# Nanobody design against a class I SAM-dependent methyltransferase from Microbacteriaceae

Target sequence: MIDAGCGPGHWTDLLTRQGLTARGIDQVPEFIAHARDTFPAADFATGSLESLPADTGSVGGILSWYSLIHYEPNALQVPLREFGRVIRPGGALLVGFFEGPVVERFAHAVTPAYRWPVEAIGAELGRAGFDVVESHVRRAENQRPQAAVSARRRTAR

Starting nanobody, numbered sequentially along the chain: QVQLQESGGGSVQPGGSLTLSCAASGYTDGYYEVGWFRQAPGKENEGVAAILRDVDYATYADSVKGRFTISRDNAKDTVYLRMNSLKPEDTAIYYCASFVPNLRTGLIDEYWGQGTQVTVSS

The predicted pose of the binder on its target:
Amino acid sequence: MIDAGCGPGHWTDLLTRQGLTARGIDQVPEFIAHARDTFPAADFATGSLESLPADTGSVGGILSWYSLIHYEPNALQVPLREFGRVIRPGGALLVGFFEGPVVERFAHAVTPAYRWPVEAIGAELGRAGFDVVESHVRRAENQRPQAAVSARRRTAR
Amino acid sequence: QVQLQESGGGSVQPGGSLTLSCAASGYTDGYYEVGWFRQAPGKENEGVAAILRDVDYATYADSVKGRFTISRDNAKDTVYLRMNSLKPEDTAIYYCASFVPNLRTGLIDEYWGQGTQVTVSS
């Protein structure tokens, strides 16, 4: 399992402590250096979400937890197709993201971030060879709307 | 529970300097990012600079690179934004914000200060 865009490594650590074989990947070397120092029992590597350091069909799943939010909408297929390459047929993809009624830019960090309708993320996943299994939207009064989509890599093609 | 308080805003002439402070309280522990955002009248809120508490990694908007420096003093739980070579375009309300992943819920909690005015005028 890959934690794609793991940041300082907290989710990779959680998965590892729960007994999963997990590897955290992030393009920011400072995050990986910190993650290795903080969580020495977990596995981390520097890498790009657009060219993951993994063989085709070699992993059972990918966690992408708020790691796609800075992609321009017209560039989102690049990492999604790489996820489809690396995940074996029938394998799992879980995506966490900011939800909204339309695809639009918003201020979340220094780099612009995008919020997405669940259906729009689902369409992008479909174009990348995934079938959506389940989606959840969570709204709370003092939090921005957030969503998760779980999907499976198609087995036939 | 997390509270952020900005200070250091004010009026300055073009080419001048100001340093903003963001005092943070109520953190329990863990990784979090503290960032400066600004909103000028009639414009969208925009990110200016951000720094992680425990990782030596800072980011800057293109419009402020080379003029602004973000830093932290973890002993004081304070983040600073040193603003040099100020321009009229930098006039805005500056907000300190923090984004904290909640590992129990999987959601990102967000906290904002009340803002401090920076005015750059001749």

All structures and binding effects described here came from computation rather than measurement.

## The far end of CDR3

Round 1 tested p.Glu110Gln in the binder's CDR3, where the glutamate lay against target Arg144 and formed a salt bridge with it. The variant was predicted to perform worse than the parent sequence and was dropped. Gln110 still touched Arg144 and made a backbone hydrogen bond to target Gln143, but the salt bridge disappeared, as did binder Asp109's hydrogen bond to Gln143. Together, these losses may explain the decline.

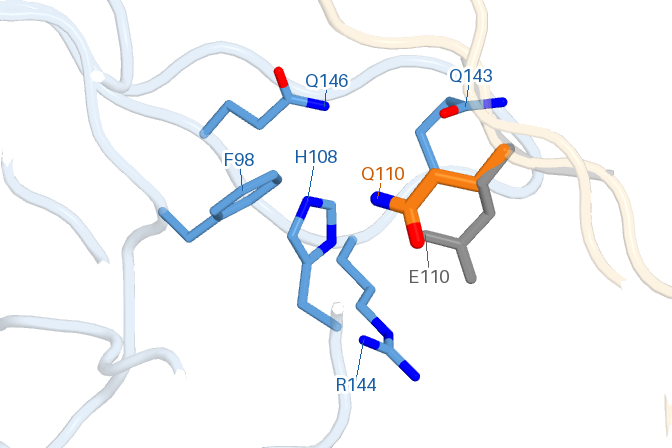
The p.Glu110Gln site, with the old side chain gray, the new one orange, and target residues, including Gln143 and Arg144, blue. The close-ups each come from a single predicted structure, whose polar contacts are dashed; some don't hold up in repeat predictions, and the text doesn't count them.

In round 2, p.Leu107Ile altered a CDR3 leucine resting on target Arg138 and Gln146. Once it was made, the modelled interaction was preserved, and the parent sequence stayed. Isoleucine kept both contacts, although binder Phe37 lost touch with target Ala107. Either branching pattern apparently suited this surface.

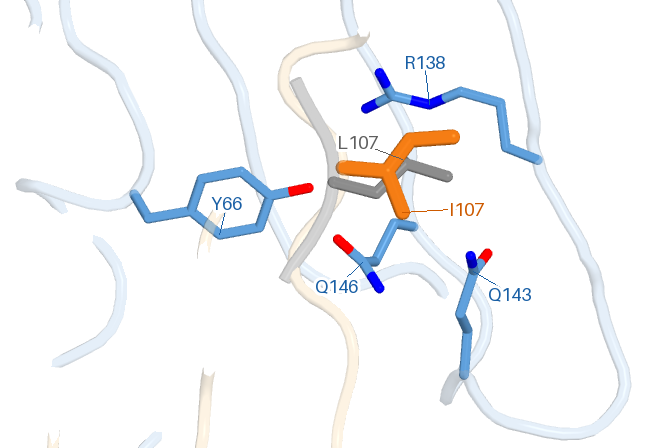
The p.Leu107Ile site with target Tyr66, Arg138, Gln143 and Gln146.

Round 3 introduced p.Gly106Val at a CDR3 glycine whose backbone hydrogen-bonded to target Trp65. In the prediction, the mutant looked like a large step backward, and it was discarded. Valine kept that bond and pressed against target Trp11 and Trp65, while binder Glu110 gained a bond to the target's Arg144 backbone. However, binder Phe37, Leu103 and Asp109 lost their respective contacts with target Ala107, His10 and Gln143. A branched side chain probably displaced a loop that relied on glycine's small size or flexibility.

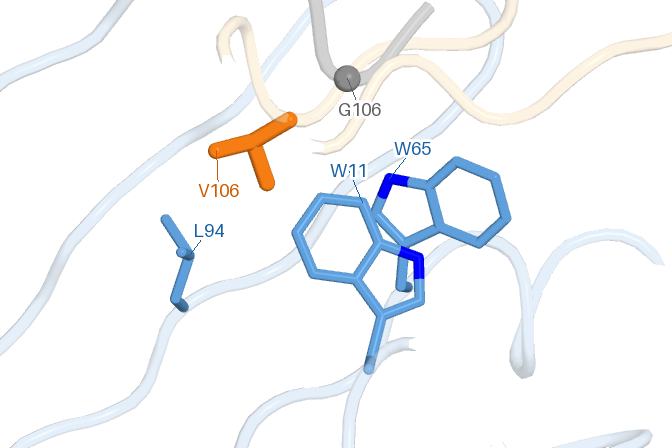
The p.Gly106Val site with target Trp11, Trp65 and Leu94.

## CDR2 and the first half of CDR3

Round 4 tried p.Val55Ile in CDR2, where valine nestled against the target's helical Glu30, Phe31 and His34. Predicted binding was about the same, so valine stayed. Isoleucine reached target Pro8 but gave up Phe31, seemingly an even trade.

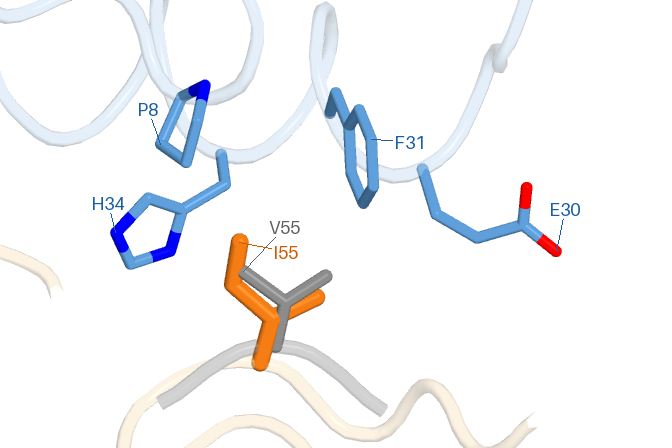
The p.Val55Ile site with target Pro8, Glu30, Phe31 and His34.

In round 5, p.Asn102Arg replaced a CDR3 asparagine that only grazed target Trp11. Computed affinity turned out higher, and the variant became the parent sequence. Arginine made just as little contact with Trp11, so the contacts did not explain the gain.

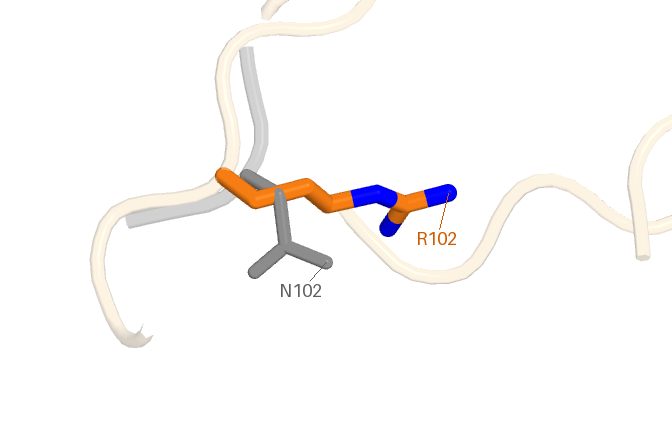
The p.Asn102Arg site, with no target residue close enough to be drawn.

Round 6 tested p.Phe99Ile at a CDR3 ring that leaned on target His108. The variant's interface was predicted to bind no differently, and it was not retained. Isoleucine also met His108, suggesting that an aromatic ring was unnecessary. New hydrogen bonds from binder Thr105's backbone to target Arg138 and from binder Glu110 to His108 brought no net benefit.

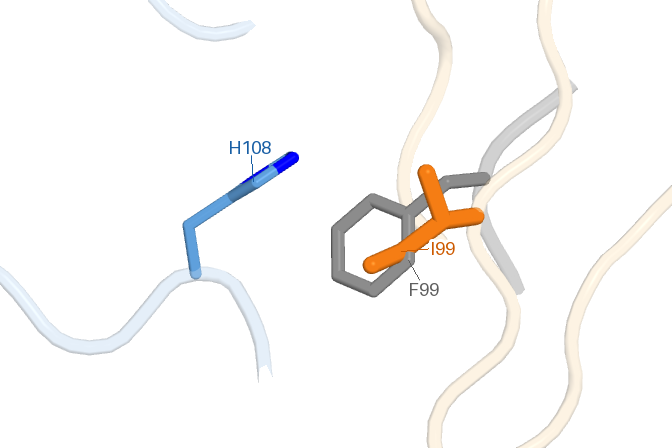
The p.Phe99Ile site with target His108.

Round 7 combined p.Leu52Met + p.Asp54Glu in CDR2. The leucine had touched target Phe31, and the aspartate had a backbone hydrogen bond to target His34. The variant was predicted to outperform the parent sequence, and both replacements were carried forward. Both contacts survived, Met52 also reached target Pro8, and binder Asn45 met target Ala107. Flexible methionine may have fitted the nonpolar surface better, but neither replacement could be credited alone.

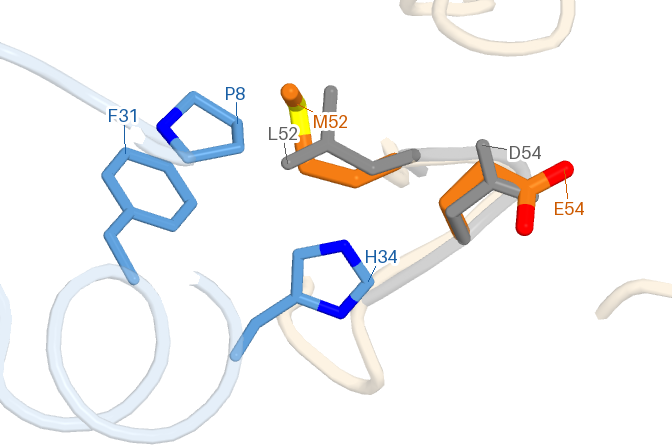
The p.Leu52Met + p.Asp54Glu sites with target Pro8, Phe31 and His34.

In round 8, p.Pro101His changed a CDR3 proline with no stable target contact. Once it was made, the modelled interaction was strengthened, and histidine joined the parent sequence. His101 had no lasting contact either. Elsewhere, binder Ile108 gained contact with target Phe98, while binder Asn45 and Leu103 lost target Ala107 and Trp11, respectively. Removing proline's backbone constraint perhaps let the loop settle differently.

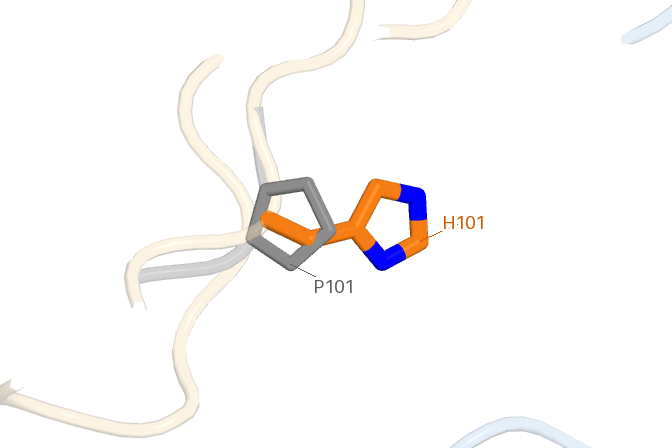
The p.Pro101His site, with no target residue near enough to show.

Round 9 introduced p.Arg53Ser at a CDR2 arginine that did not consistently touch the target. The modelled mutant looked like an improvement and became the parent sequence. Serine also stayed clear, but neighboring Glu54 gained hydrogen bonds to target His10 and His34. Binder Leu103 recovered target Trp11, while binder Val55 lost target Pro8. The benefit was probably indirect, arising from less bulk or positive charge in the loop.

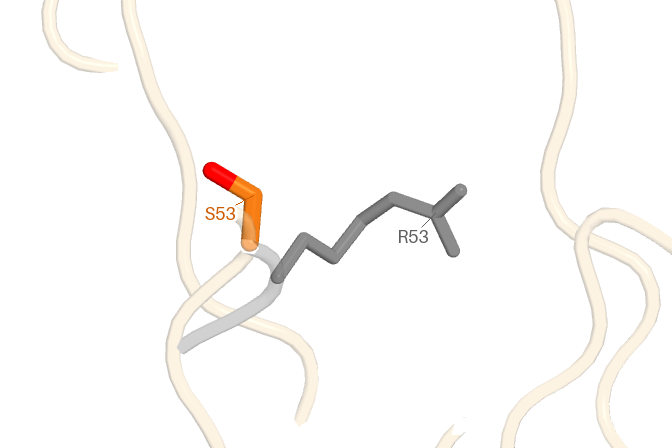
The p.Arg53Ser site, with no target residue within drawing range.

## Facing the target's His10 and Phe31 helices

Round 10 tried p.Leu103Tyr in CDR3, where leucine lay across target His10 and Trp11. Binding was expected to be about the same, and leucine stayed. Tyrosine touched and hydrogen-bonded to His10 but lost Trp11, while binder Asn45 regained target Ala107. The gains may have offset the loss.

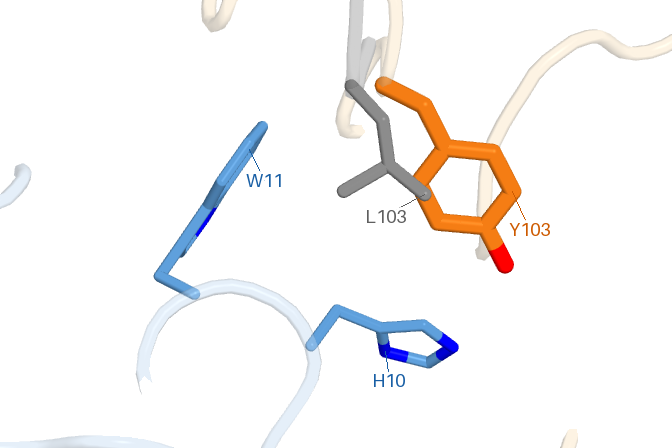
The p.Leu103Tyr site with target His10 and Trp11.

In round 11, p.Glu54Asp shortened the CDR2 side chain that hydrogen-bonded to target His10 and His34. Predicted affinity turned out essentially unchanged, so glutamate remained. Aspartate kept only the backbone bond to His34, while binder Asn45 and Val55 picked up target Ala107 and Pro8, respectively. Glutamate's extra bonds thus seemed dispensable, and were unlikely to explain round 9 by themselves.

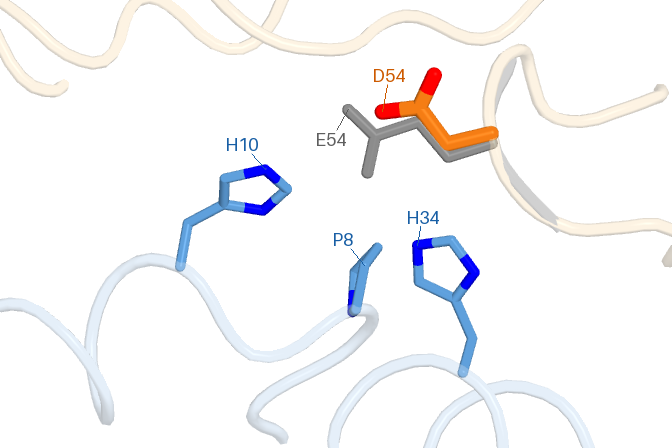
The p.Glu54Asp site with target Pro8, His10 and His34.

Round 12 paired p.Tyr57Asp + p.Leu103Arg. The CDR2 tyrosine had covered target Val28, Glu30 and Phe31, and the CDR3 leucine had covered target His10 and Trp11. The variant's interface was predicted to bind far worse, and it was rejected. Asp57 retained only its packing against Phe31 and put negative charge near Glu30. Arg103 hydrogen-bonded to His10 and formed a salt bridge with target Asp13, but lost Trp11 and approached the positive target Arg17. Lost packing and charge repulsion probably outweighed the new bonds, though each replacement's share was unknown.

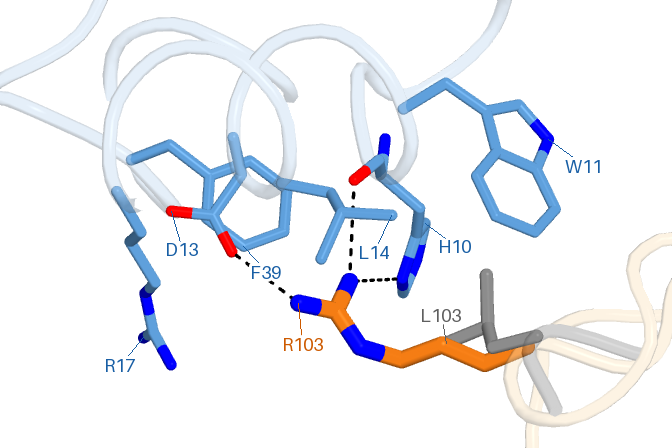
The p.Leu103Arg site with target His10, Trp11, Asp13 and Arg17.

## Nonpolar contacts in both loops

Round 13 tested p.Ile108Val in CDR3. Isoleucine sat against target Tyr66 and Phe98, with a backbone hydrogen bond to target Gln146. The variant was predicted to perform on par with the parent sequence, which was kept. Valine preserved all three contacts, so the extra carbon apparently mattered little.

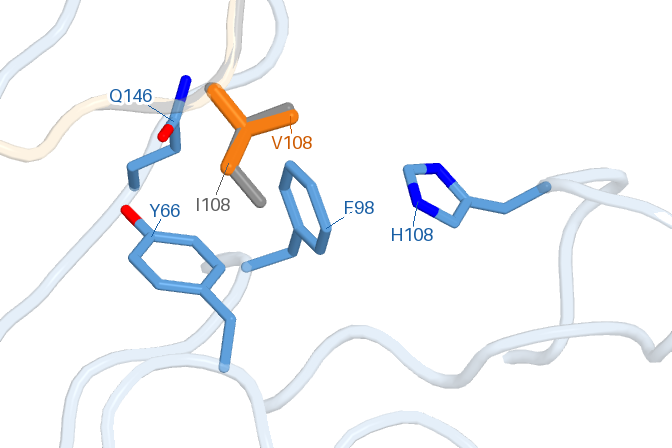
The p.Ile108Val site with target Tyr66, Phe98, His108 and Gln146.

In round 14, p.Met52Pro replaced the CDR2 methionine touching target Pro8 and Phe31. The computed interaction was preserved, and methionine stayed. Proline held only Phe31, binder Glu54 lost a hydrogen bond to target His34, and binder Asn45 gained target Ala107. Reaching Pro8 therefore seemed optional, leaving the source of round 7's gain uncertain.

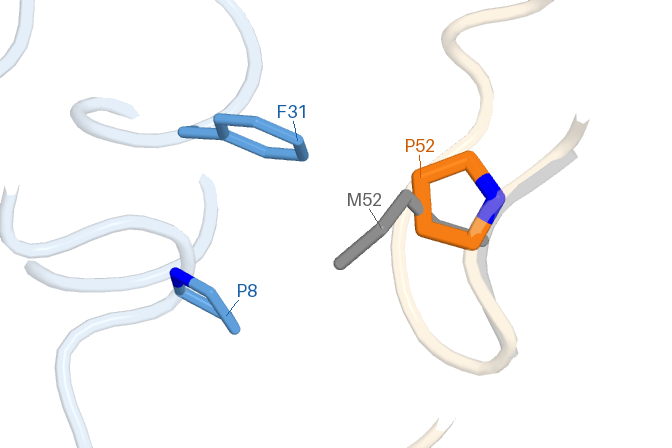
The p.Met52Pro site with target Pro8 and Phe31.

Round 15 combined p.Tyr57Phe + p.Leu103Thr, again changing the binder tyrosine on target Val28, Glu30 and Phe31 and the binder leucine on target His10 and Trp11. The modelled mutant looked like a step backward and was dropped. Phe57 kept all three contacts, whereas Thr103 held only His10, and binder Glu54 lost its bond to that histidine. Threonine may have been too small, but losing Trp11 contact was tolerated in round 10, and the missing tyrosine hydroxyl could also have mattered.

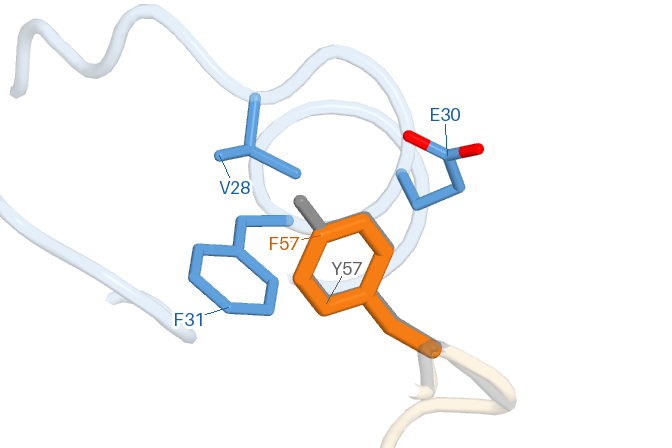
The p.Tyr57Phe site with target Val28, Glu30 and Phe31.

## CDR3 near target Trp11 and Arg144

Round 16 tried p.Arg102Tyr at the CDR3 arginine that brushed target Trp11. Predicted binding was about the same, and arginine remained. Tyrosine's contact was equally faint, while binder Asp109 gained a hydrogen bond to target Gln146. Positive charge was apparently not required here.

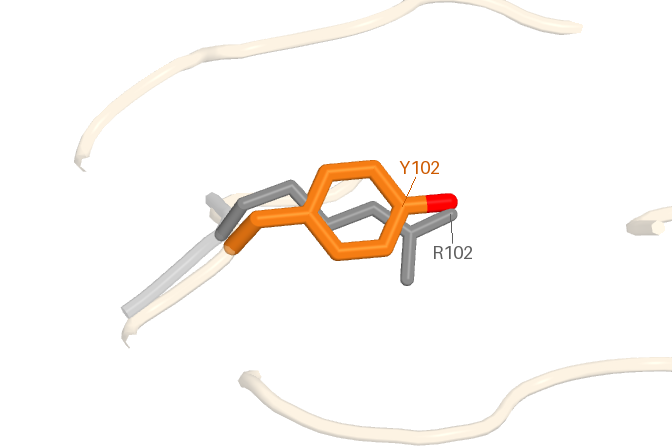
The p.Arg102Tyr site, with no target residue close enough to appear.

Round 17 revisited p.Glu110Gln in the current parent sequence, where the glutamate lay against target Arg144, formed a salt bridge with it and made a backbone hydrogen bond to target Gln143. Computed affinity turned out essentially unchanged, and glutamate stayed. Glutamine exchanged the salt bridge for a hydrogen bond to Arg144 and kept the rest. That bond was absent in round 1, and this time Asp109 lost nothing, which may explain the different outcomes.

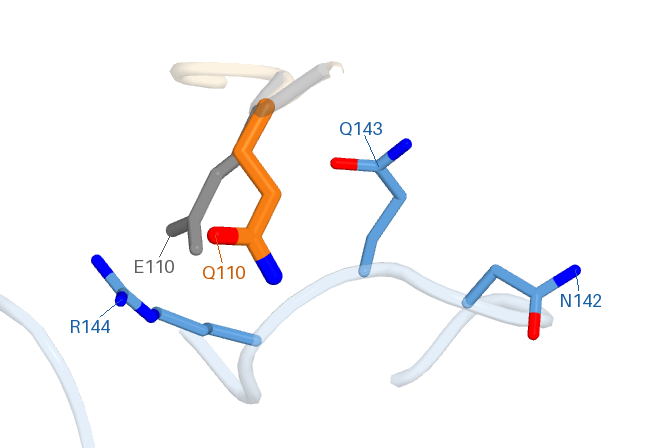
The p.Glu110Gln site with target Asn142, Gln143 and Arg144.

## What this target wants from a binder

The best design carried p.Leu52Met + p.Arg53Ser + p.Asp54Glu + p.Pro101His + p.Asn102Arg. It was predicted to bind far better than the starting nanobody, with a confidently modelled interface.

Final sequence: QVQLQESGGGSVQPGGSLTLSCAASGYTDGYYEVGWFRQAPGKENEGVAAIMSEVDYATYADSVKGRFTISRDNAKDTVYLRMNSLKPEDTAIYYCASFVHRLRTGLIDEYWGQGTQVTVSS

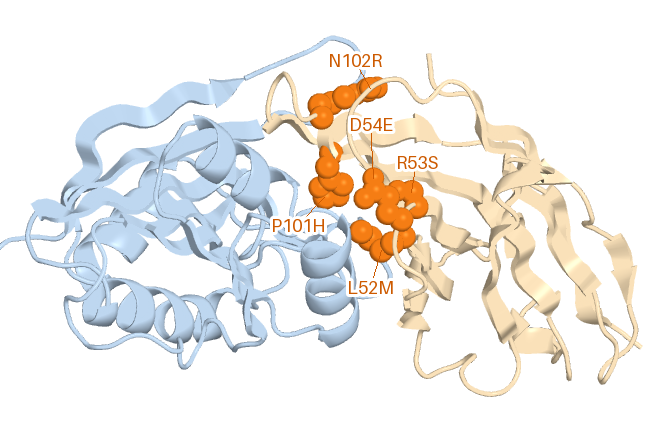
The final complex, with the target pale blue, the binder pale orange and side chains that differ from the start as orange spheres.

In CDR3, the predictions favored glycine at 106 beside target Trp65, a branched nonpolar residue at 107 against target Arg138 and Gln146, and another at 108 against target Tyr66 and Phe98. Position 99 accepted phenylalanine or isoleucine, and 103 accepted leucine or tyrosine beside target His10. Glutamate was the safer partner at 110 for target Arg144.

In CDR2, they favored nonpolar residues at 52 and 55 and tyrosine at 57 around the target's Phe31 helix, with either acidic residue at 54. Binder Tyr31, Phe37, Glu44 and Thr59 also contacted the target but were never varied. Several predicted gains came from positions with little or no direct contact: serine at 53, histidine at 101 and arginine at 102, where tyrosine served about as well.

The predictions argued against valine's bulk at 106, against the paired Asp57 and Arg103, which placed like charges near target Glu30 and Arg17, and against the paired Phe57 and Thr103.